Mutating a minibinder against MutT

The target is the DNA mismatch repair protein MutT from Bacillota: MDYVTQLREKVGHDVLILNGSVAFILNEQKEVLLQQRPDKTWGLPGGLMELGESFEETLIREVKEETNLTVNAYDFVDILSGKDFFVRLDNGDQYYSVTALYAITEFEGELKSDSDESLKLEYFPLNQVPEKMNKRWRQFLNIFIGNSLKKN

The starting minibinder is: SYSPEEKEDLILIQYVVNNKDIPPELILDALRAAIELDSLDLIENVFQKLYIYLDKFTDAQREEAIKLHEKFEKMKKEYEEREKRRR

A model of the two together, with the target as the first chain:
Amino acid sequence: MDYVTQLREKVGHDVLILNGSVAFILNEQKEVLLQQRPDKTWGLPGGLMELGESFEETLIREVKEETNLTVNAYDFVDILSGKDFFVRLDNGDQYYSVTALYAITEFEGELKSDSDESLKLEYFPLNQVPEKMNKRWRQFLNIFIGNSLKKN
Amino acid sequence: SYSPEEKEDLILIQYVVNNKDIPPELILDALRAAIELDSLDLIENVFQKLYIYLDKFTDAQREEAIKLHEKFEKMKKEYEEREKRRR
């Protein structure tokens, strides 16, 4: 039983602060890997931290679970938090996310979706992403581009 | 409606966004034009194209891209502040 599920059994729908990690995974054509959620929105692979995990451990586990890819190297990009990172789920659960954003620089394996968390996995050109995107997508992409400009 | 000058800027931006093998100087021209048009969406689209060709930018071109990105961040912050006051 995961941490968030155990916590919800105790606190119901009360507003929480939850930590997570998300991954920019680019292929050689600089296309971004996106996953489709059950609500049909598209977003970056990633998810919530379990008890005792670092942000990096969360990153590696969630990418493996959701995409079947093994992360071998990554760079920290930024951490995102605050009032704009509020999430309300259809079941009434509510939280503010504190999300670490990583660029994956080395990975291996073949894509295979997790049927419980993701409906589809697909690489998209950065300028041709699906119309129904996670509302934080443009913010994540802009931060990633800004960080990339500053690296030599 | 757009002025003739603004229409030329839009044509440049659309060309840069929709075509391959765009030289860095032309990407920067499109970026400056999108900023002059005060269009956050156009600026974002040009930055996505810029990222694809970033390895071909000189140090001077990269320095300008950094300054334009900082200006874009400031423009977004000002837009968000205006939207909050309208509520």
């Amino acid at each position: 039983m995961d941490y968030v599920t155990q916590l919800r059994e105790k606190v119901g729908h009360d507003v929480l602060i939850l930590n997570g990690s998300v991954a920019f995974i680019l292929n050689e054509q600089k296309e971004v890997l996106l996953q489709q959620r059950p609500d049909k929105t598209w977003g970056l692979p990633g998810g919530l931290m379990e008890l005792g995990e670092s942000f990096e451990e969360t990153l590696i586990r969630e990418v493996k679970e959701e995409t079947n890819l093994t992360v071998n190297a990554y760079d920290f990009v930024d951490i995102l938090s605050g009032k704009d990172f509020f999430v309300r789920l259809d079941n009434g659960d509510q939280y503010y996310s504190v999300t670490a954003l990583y660029a994956i620089t080395e990975f291996e394996g073949e894509l295979k979706s997790d049927s419980d968390e993701s409906l589809k996995l697909e690489y998209f050109p950065l300028n041709q992403v699906p119309e129904k995107m996670n509302k934080r997508w443009r913010q994540f992409l802009n931060i990633f581009i800004g960080n990339s400009l500053k690296k030599n | 409606s757009y002025s003739p000058e603004e229409k030329e800027d839009l044509i440049l931006i659309q060309y840069v966004v929709n075509n391959k093998d765009i030289p860095p100087e032309l990407i920067l021209d499109a970026l400056r034009a999108a900023i002059e048009l005060d269009s956050l969406d156009l600026i974002e689209n040009v930055f996505q194209k810029l990222y694809i060709y970033l390895d071909k930018f000189t140090d001077a071109q990269r320095e300008e891209a950094i300054k334009l990105h900082e200006k874009f961040e400031k423009m977004k912050k000002e837009y968000e502040e205006r939207e909050k006051r309208r509520r």

All structures and changes in binding described here are computed predictions, and none has been confirmed by measurement.

The first trial mutates the binder's Glu36 to Lys in helix 2 and Glu64 to Gln in helix 4. Neither glutamate keeps steady contact with the target. The predicted effect on target engagement is about nil, so the starting design remains the running best. The new residues also stay clear of the target, which probably explains why these charge changes matter so little.

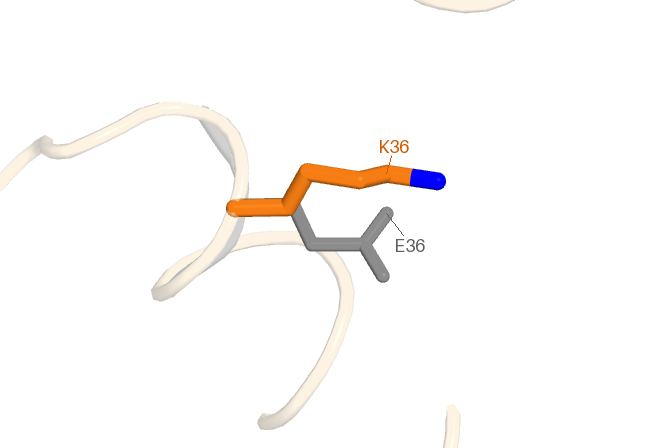
Glu36 to Lys, with the old side chain gray and the new one orange; target residues are blue in the close-ups, though none is near enough to appear here. Each close-up shows one of several predicted models, with close polar atoms joined by dashes; the text counts only contacts that most of the models share.

The second trial changes Val17 to Asn and Arg62 to Tyr. Val17, in helix 1, makes a backbone hydrogen bond with the target's Asn127, while Arg62, in helix 4, hydrogen-bonds to the target backbone at Ser148, Leu149 and Lys151. The pair is likely detrimental to binding and is dropped. The variant cannot be placed reliably on the target. Tyrosine may be a poor substitute for arginine's flexible reach and multiple hydrogen-bond donors, though Asn17 could also be responsible.

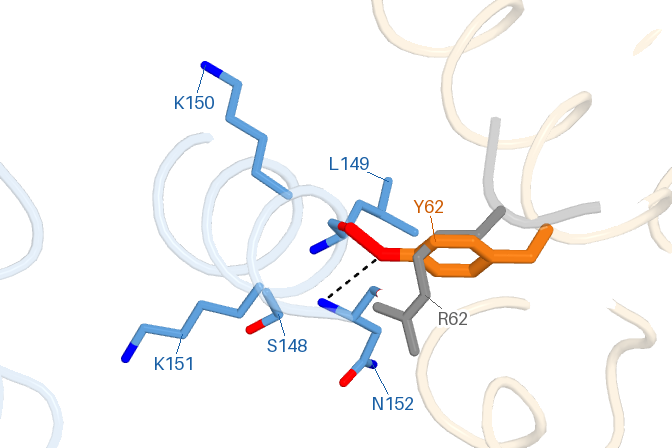
Arg62 to Tyr beside the target's Ser148 through Asn152.

The third trial makes two mutations in helix 3, Gln48 to Arg and Leu54 to Phe. Gln48 rests against the target's Leu141, and Leu54 against its Ser148 and Leu149. There is reason to expect much weaker binding, and neither is kept. No dependable binding arrangement emerges. A rigid ring may crowd the space that leucine fills, and the added positive charge may contribute.

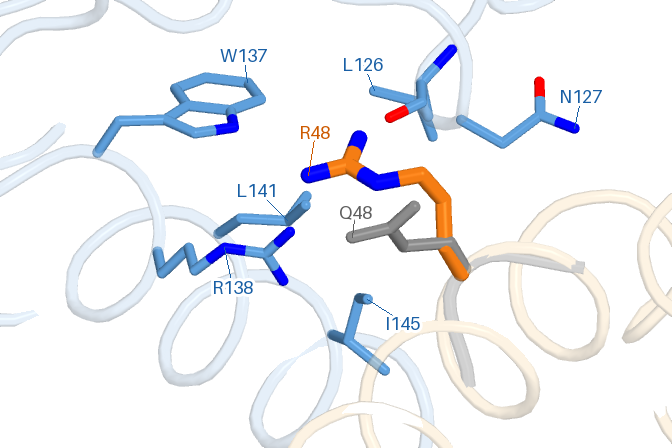
Gln48 to Arg, overlaid on the earlier design's pose, near the target's Leu126, Asn127, Arg138 and Leu141.

The fourth trial changes Gln48 to Trp and Ile66 to Val. Gln48 touches the target's Leu141, and Ile66, in helix 4, its Leu149. Predicted engagement is comparable to that of the running best, which stays. Trp48 spreads over the target's Leu126, Asn127, Val129, Arg138 and Ile145 and hydrogen-bonds to its Asn142, while Val66 still reaches Leu149. There seems to be room for bulk at position 48, but broader contact need not bring a gain.

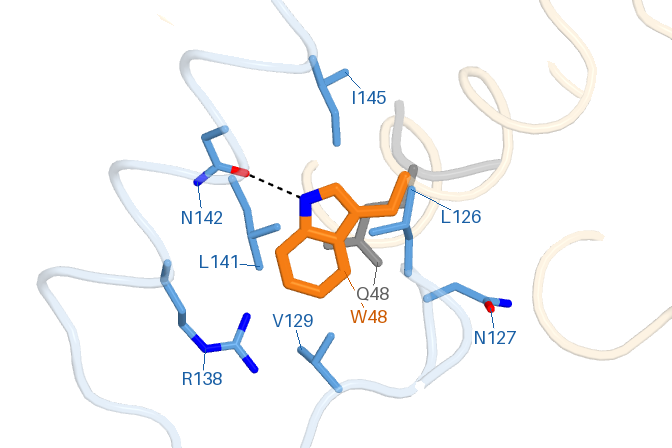
Gln48 to Trp among the target's Leu126, Asn127, Val129, Arg138, Leu141, Asn142 and Ile145.

The fifth trial changes Glu44 to Arg and Leu54 to Val. Glu44, in helix 3, lies against the target's Arg138 and forms a salt bridge with it; Leu54 meets the target's Ser148 and Leu149. These mutations are likely very detrimental to binding and are discarded. The modelled complex becomes uncertain. Arg44 would replace attraction to Arg138 with repulsion, and valine is both shorter than leucine and less suited to a helix.

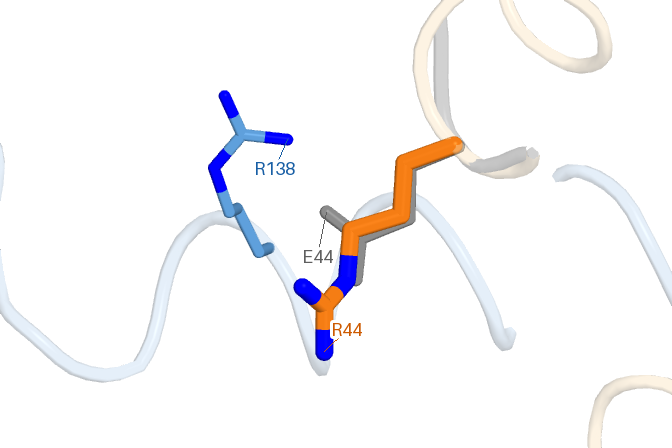
Glu44 to Arg, overlaid on the earlier design's pose, with the target's Arg138.

The sixth trial changes the binder's Leu26 to Lys and Phe72 to Leu. Leu26, in helix 2, has no lasting target contact, and Phe72, in helix 4, leans on the target's Asn142. There is reason to expect stronger binding, and this variant becomes the running best. Lys26 stays away from the target, and Leu72 only grazes Asn142. Elsewhere, the binder's Asp41 gains a backbone hydrogen bond with the target's Arg138, and its Arg62 loses the bond to Ser148. The binder's Lys84 also no longer sits near the target's like-charged Lys83. A small repositioning may help, but the contacts single out neither mutation.

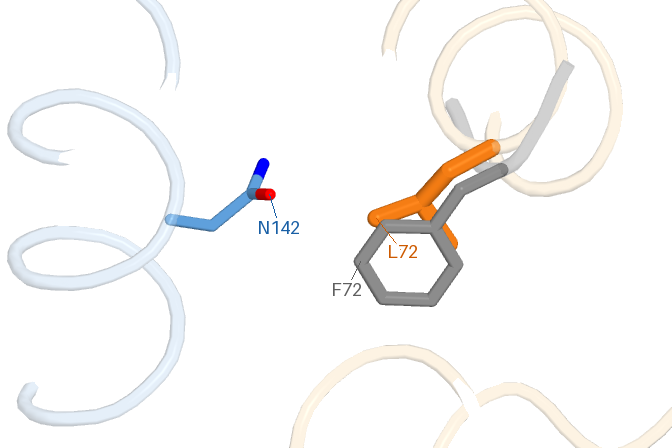
Phe72 to Leu next to the target's Asn142.

The seventh trial changes Leu50 to Ile and Glu73 to Asn. Leu50, in helix 3, brushes the target's Leu149, and Glu73, in helix 4, hydrogen-bonds to its Asn142. Predicted engagement is reduced, so the pair is left behind. Both new residues keep those contacts. The binder's Gln48 now reaches the target's Asn127, while its Asp41 loses the backbone bond with Arg138. This does little to explain the decline, though both replacements favor helices less than the originals.

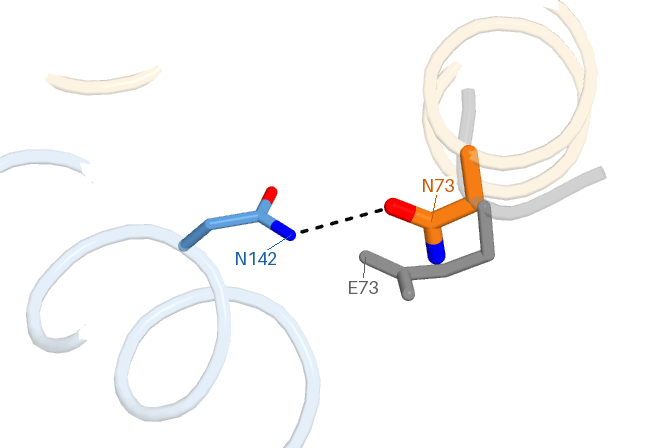
Glu73 to Asn next to the target's Asn142.

The eighth trial changes Phe47 to Tyr and Tyr51 to Leu, both in helix 3. Phe47 touches the target's Ile145 and Leu149, and Tyr51 nestles among its Leu26, Lys30, Leu126, Phe144, Ile145 and Ser148. The pair is likely neutral for binding and is not adopted. Tyr47 retains only Ile145, and Leu51 only Lys30 and Ile145. Contacts also rearrange around the target's Arg138, which now meets the binder's Leu40 and forms a salt bridge with its Asp41, but loses hydrogen bonds with Asn45 and the Asp41 backbone. The gains may offset the losses.

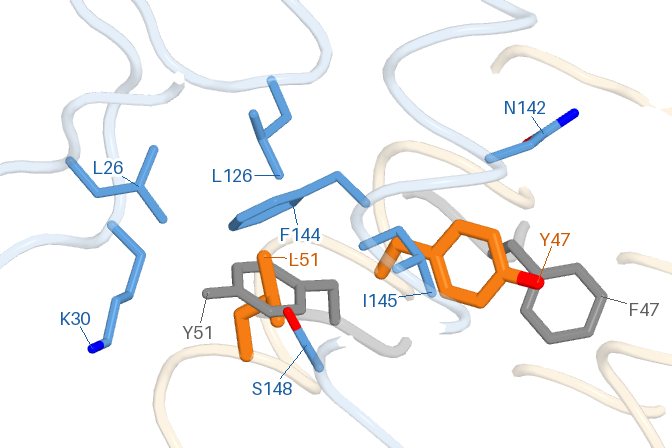
Tyr51 to Leu and Phe47 to Tyr near the target's Leu26, Lys30, Leu126, Phe144, Ile145 and Ser148.

The ninth trial changes Asp41 to Ala and Glu44 to Arg. Both helix 3 residues engage the target's Arg138, Asp41 through a backbone hydrogen bond and Glu44 through a salt bridge. There is reason to expect far weaker binding, and the running best stands. The variant finds no trustworthy placement, plausibly because Arg138 loses its acidic neighbors and faces another arginine.

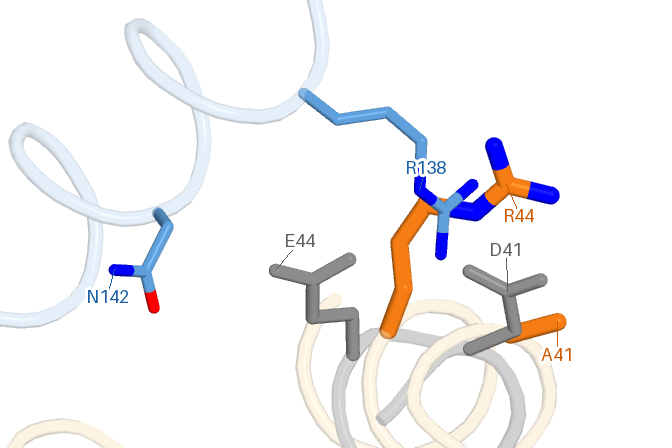
Glu44 to Arg and Asp41 to Ala, overlaid on the earlier design's pose, with the target's Arg138 and Asn142.

The tenth trial changes Asp41 to Asn and Glu44 to Arg, at the same two partners of the target's Arg138. Predicted engagement is sharply reduced, and the pair is rejected. Again the position of the binder is unresolved. Keeping aspartate's shape and polarity without its charge offers no rescue. Arg44 recurs in three large declines, making repulsion a strong suspect, although it is never tested alone.

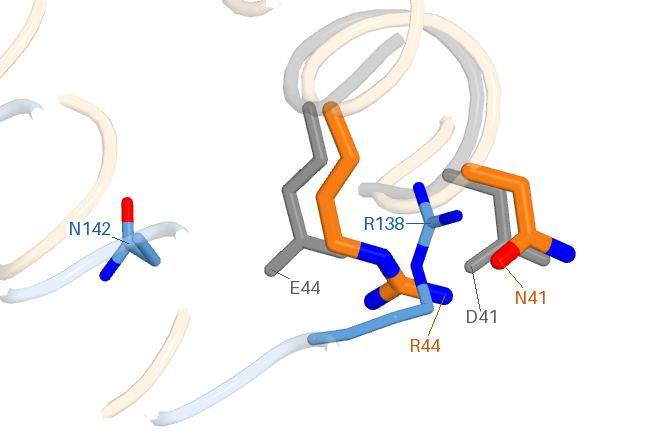
Glu44 to Arg and Asp41 to Asn, overlaid on the earlier design's pose, with the target's Arg138 and Asn142.

The eleventh trial changes Ile66 to Met and His69 to Leu in helix 4. Ile66 touches the target's Leu149, while His69 hydrogen-bonds to its Asn142, including the backbone, and rests against Gly146 and Leu149. The pair is likely very harmful to binding and is dropped. No reliable complex is predicted. Leucine's side chain cannot make histidine's hydrogen bonds, and position 66 tolerated valine earlier, so suspicion leans toward Leu69 without clearing Met66.

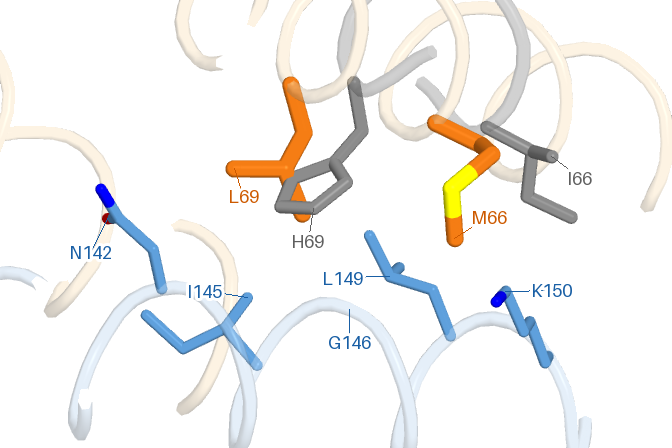
His69 to Leu and Ile66 to Met near the target's Asn142, Ile145, Gly146, Leu149 and Lys150.

The twelfth trial changes Ala65 to Leu and Glu73 to Lys. Ala65, in helix 4, lightly contacts the target's Leu149, and Glu73 hydrogen-bonds to its Asn142. There is reason to expect much weaker binding, so neither is retained. The model gives no settled arrangement. Leucine may overfill the gap beside Leu149, and lysine cannot accept a hydrogen bond as glutamate does.

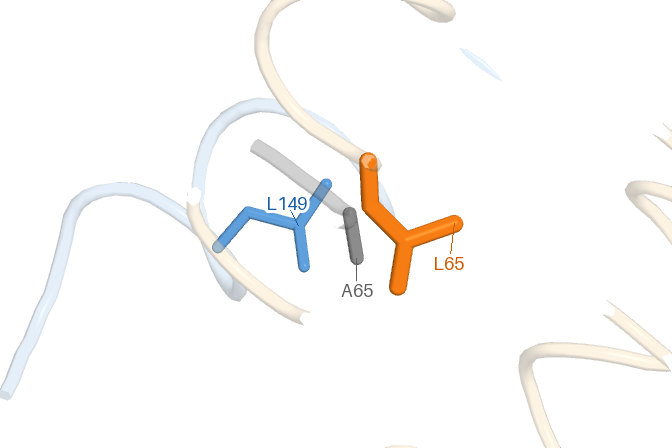
Ala65 to Leu beside the target's Leu149.

The thirteenth trial changes Gln48 to His and Tyr51 to Lys. Gln48 lies against the target's Leu141, and Tyr51 occupies the patch around its Leu26, Leu126 and Phe144. Predicted engagement falls steeply, and the running best is unchanged. The variant's placement is too uncertain to read contacts from. Lys51 would put a charge into largely nonpolar surroundings near the target's Lys30, which could explain why it fares worse than leucine did, though His48 may share the blame.

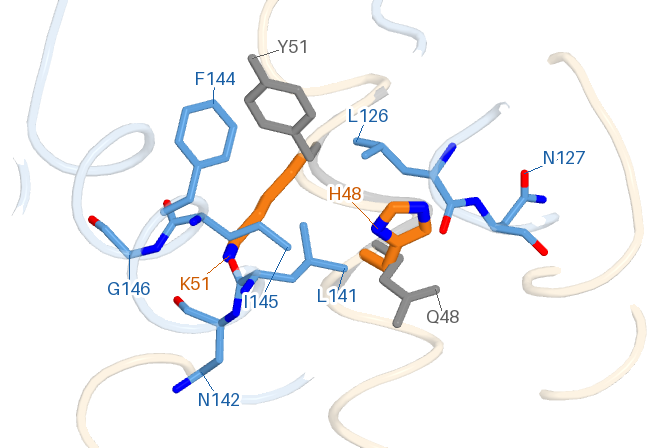
Tyr51 to Lys and Gln48 to His, overlaid on the earlier design's pose, near the target's Leu126, Leu141, Phe144 and Ile145.

The fourteenth trial changes Glu36 to Lys and Lys76 to Leu. Glu36 has no steady partner on the target, and Lys76, in helix 4, just skims its Asn142. The pair is likely beneficial for binding, and both mutations enter the running best. Leu76 settles against Asn142, while Lys36 stays off the interface. The binder's Asp41 trades its backbone bond with the target's Arg138 for a salt bridge, Gln48 reaches the target's Leu126, and Arg62 regains its bond to Ser148. The binder's Asn45 and Tyr51 let go of Arg138 and Ile145, respectively. Since Lys36 was part of a neutral pair earlier, closer packing by Leu76 is the likelier cause, though it is not isolated.

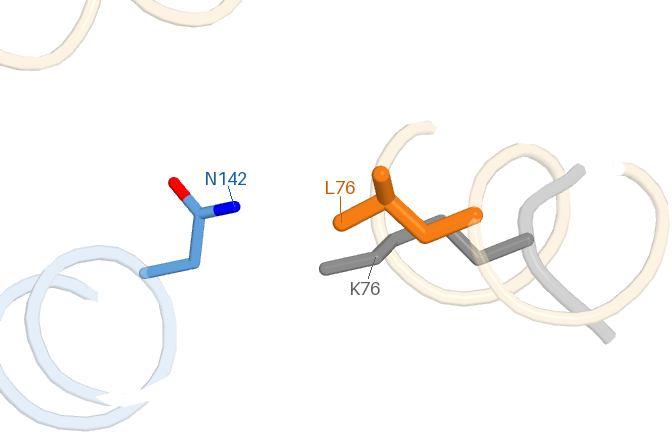
Lys76 to Leu next to the target's Asn142.

The fifteenth trial changes Leu40 to Glu and Arg62 to Asn. Leu40, in helix 3, grazes the target's Arg138. Arg62 hydrogen-bonds to the target backbone at Ser148 and Leu149 and also lies against Leu149. There is reason to expect far weaker binding, and the pair is discarded. No credible complex results. Glu40 might seem a good match for Arg138, but asparagine probably cannot reach the backbone at the end of the target's helix. Both replacements of Arg62 thus accompany declines.

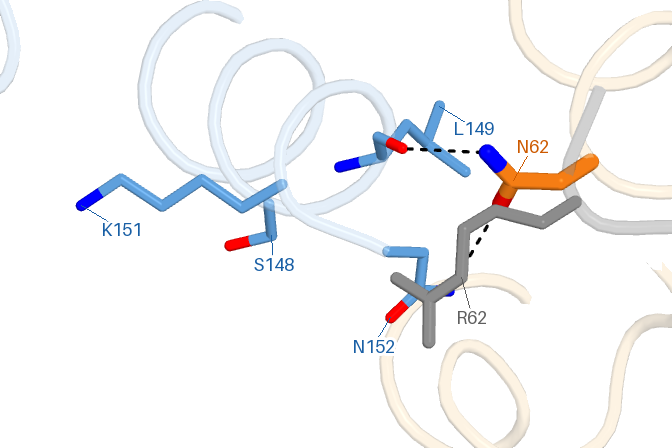
Arg62 to Asn near the target's Ser148, Leu149, Lys151 and Asn152.

The sixteenth trial changes Asp41 to Pro and Gln48 to Arg. Asp41 forms a salt bridge with the target's Arg138, and Gln48 touches its Leu126 and Leu141. Predicted engagement is reduced, so the running best holds. Pro41 loses steady contact with the target, whereas Arg48 keeps glutamine's partners and adds Asn127. The missing salt bridge is a plausible cost. Because Arg48 can be accommodated here, Phe54 may account for much of the third trial's larger decline.

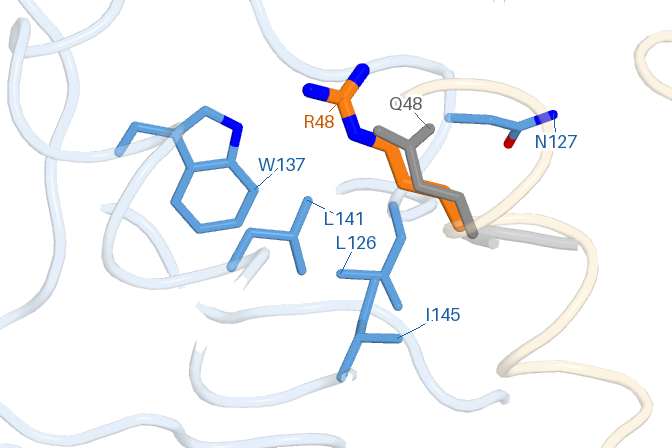
Gln48 to Arg near the target's Leu126, Asn127, Trp137, Leu141 and Ile145.

The seventeenth trial changes Glu44 to Tyr and Tyr51 to Ile. Glu44 forms a salt bridge with the target's Arg138. Tyr51 contacts the target's Leu26, Lys30, Leu126, Phe144 and Ser148, with a backbone hydrogen bond to Lys30. The pair is likely detrimental to binding and is not kept. Tyr44 lies against the target's Arg138, Leu141 and Ile145, while Ile51 merely brushes Ser148, and the binder's Ile52 loses its backbone bond with Lys30. The new packing apparently cannot repay a lost salt bridge and a largely vacated patch.

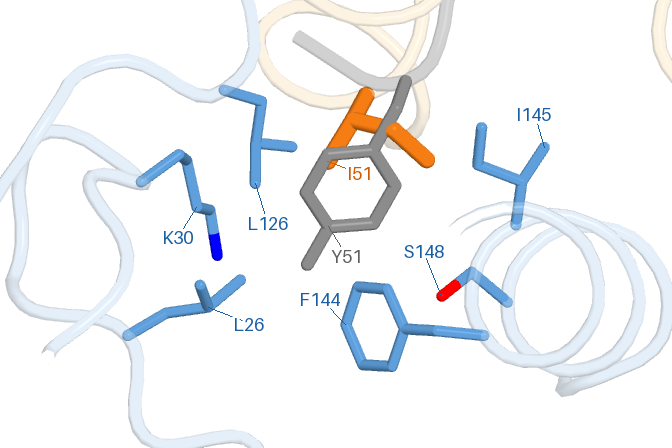
Tyr51 to Ile among the target's Leu26, Lys30, Leu126, Phe144, Ile145 and Ser148.

The best design overall comes from the fourteenth trial and carries Leu26 to Lys, Glu36 to Lys, Phe72 to Leu and Lys76 to Leu. It is predicted to bind far better than the start, with a confidently modelled interface.

Its sequence is: SYSPEEKEDLILIQYVVNNKDIPPEKILDALRAAIKLDSLDLIENVFQKLYIYLDKFTDAQREEAIKLHEKLEKMLKEYEEREKRRR

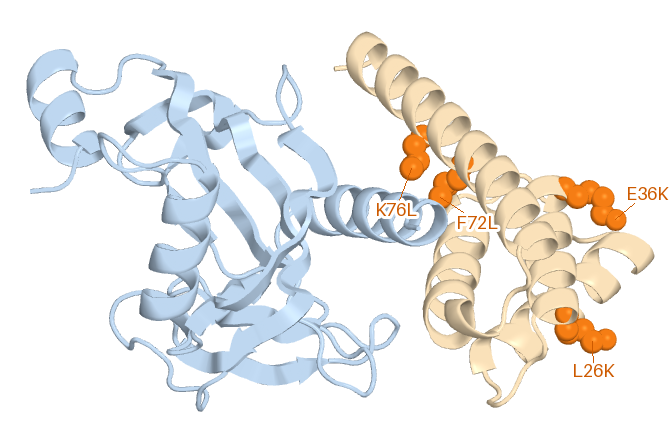
The whole final complex, with the target pale blue, the binder pale orange and the side chains that differ from the start as orange spheres.

The predictions favor a binder whose helices 3 and 4 lie along the target's helix from Arg138 to Lys150. On helix 3, they favor acidic residues at 41 and 44 facing the target's Arg138, phenylalanine at 47 against its Ile145, and leucine at 54 against its Ser148 and Leu149. Tyrosine at 51 covers the patch around the target's Leu126 and Phe144, although leucine is tolerated alongside Tyr47. Position 48 accepts glutamine or tryptophan.

On helix 4, they favor arginine at 62 to reach the target backbone, with small Ala65 and nonpolar Ile66 beside the target's Leu149. Around the target's Asn142, they favor hydrogen-bonding histidine at 69, leucine at 72 and 76, and keeping glutamate at 73. Since mutations came in pairs, each preference is an inference. The predictions argue most strongly against positive charge at 44, and also against lysine at 51 or 73, added bulk at 65, resizing Leu54, and giving up the hydrogen bonds of Arg62 or His69.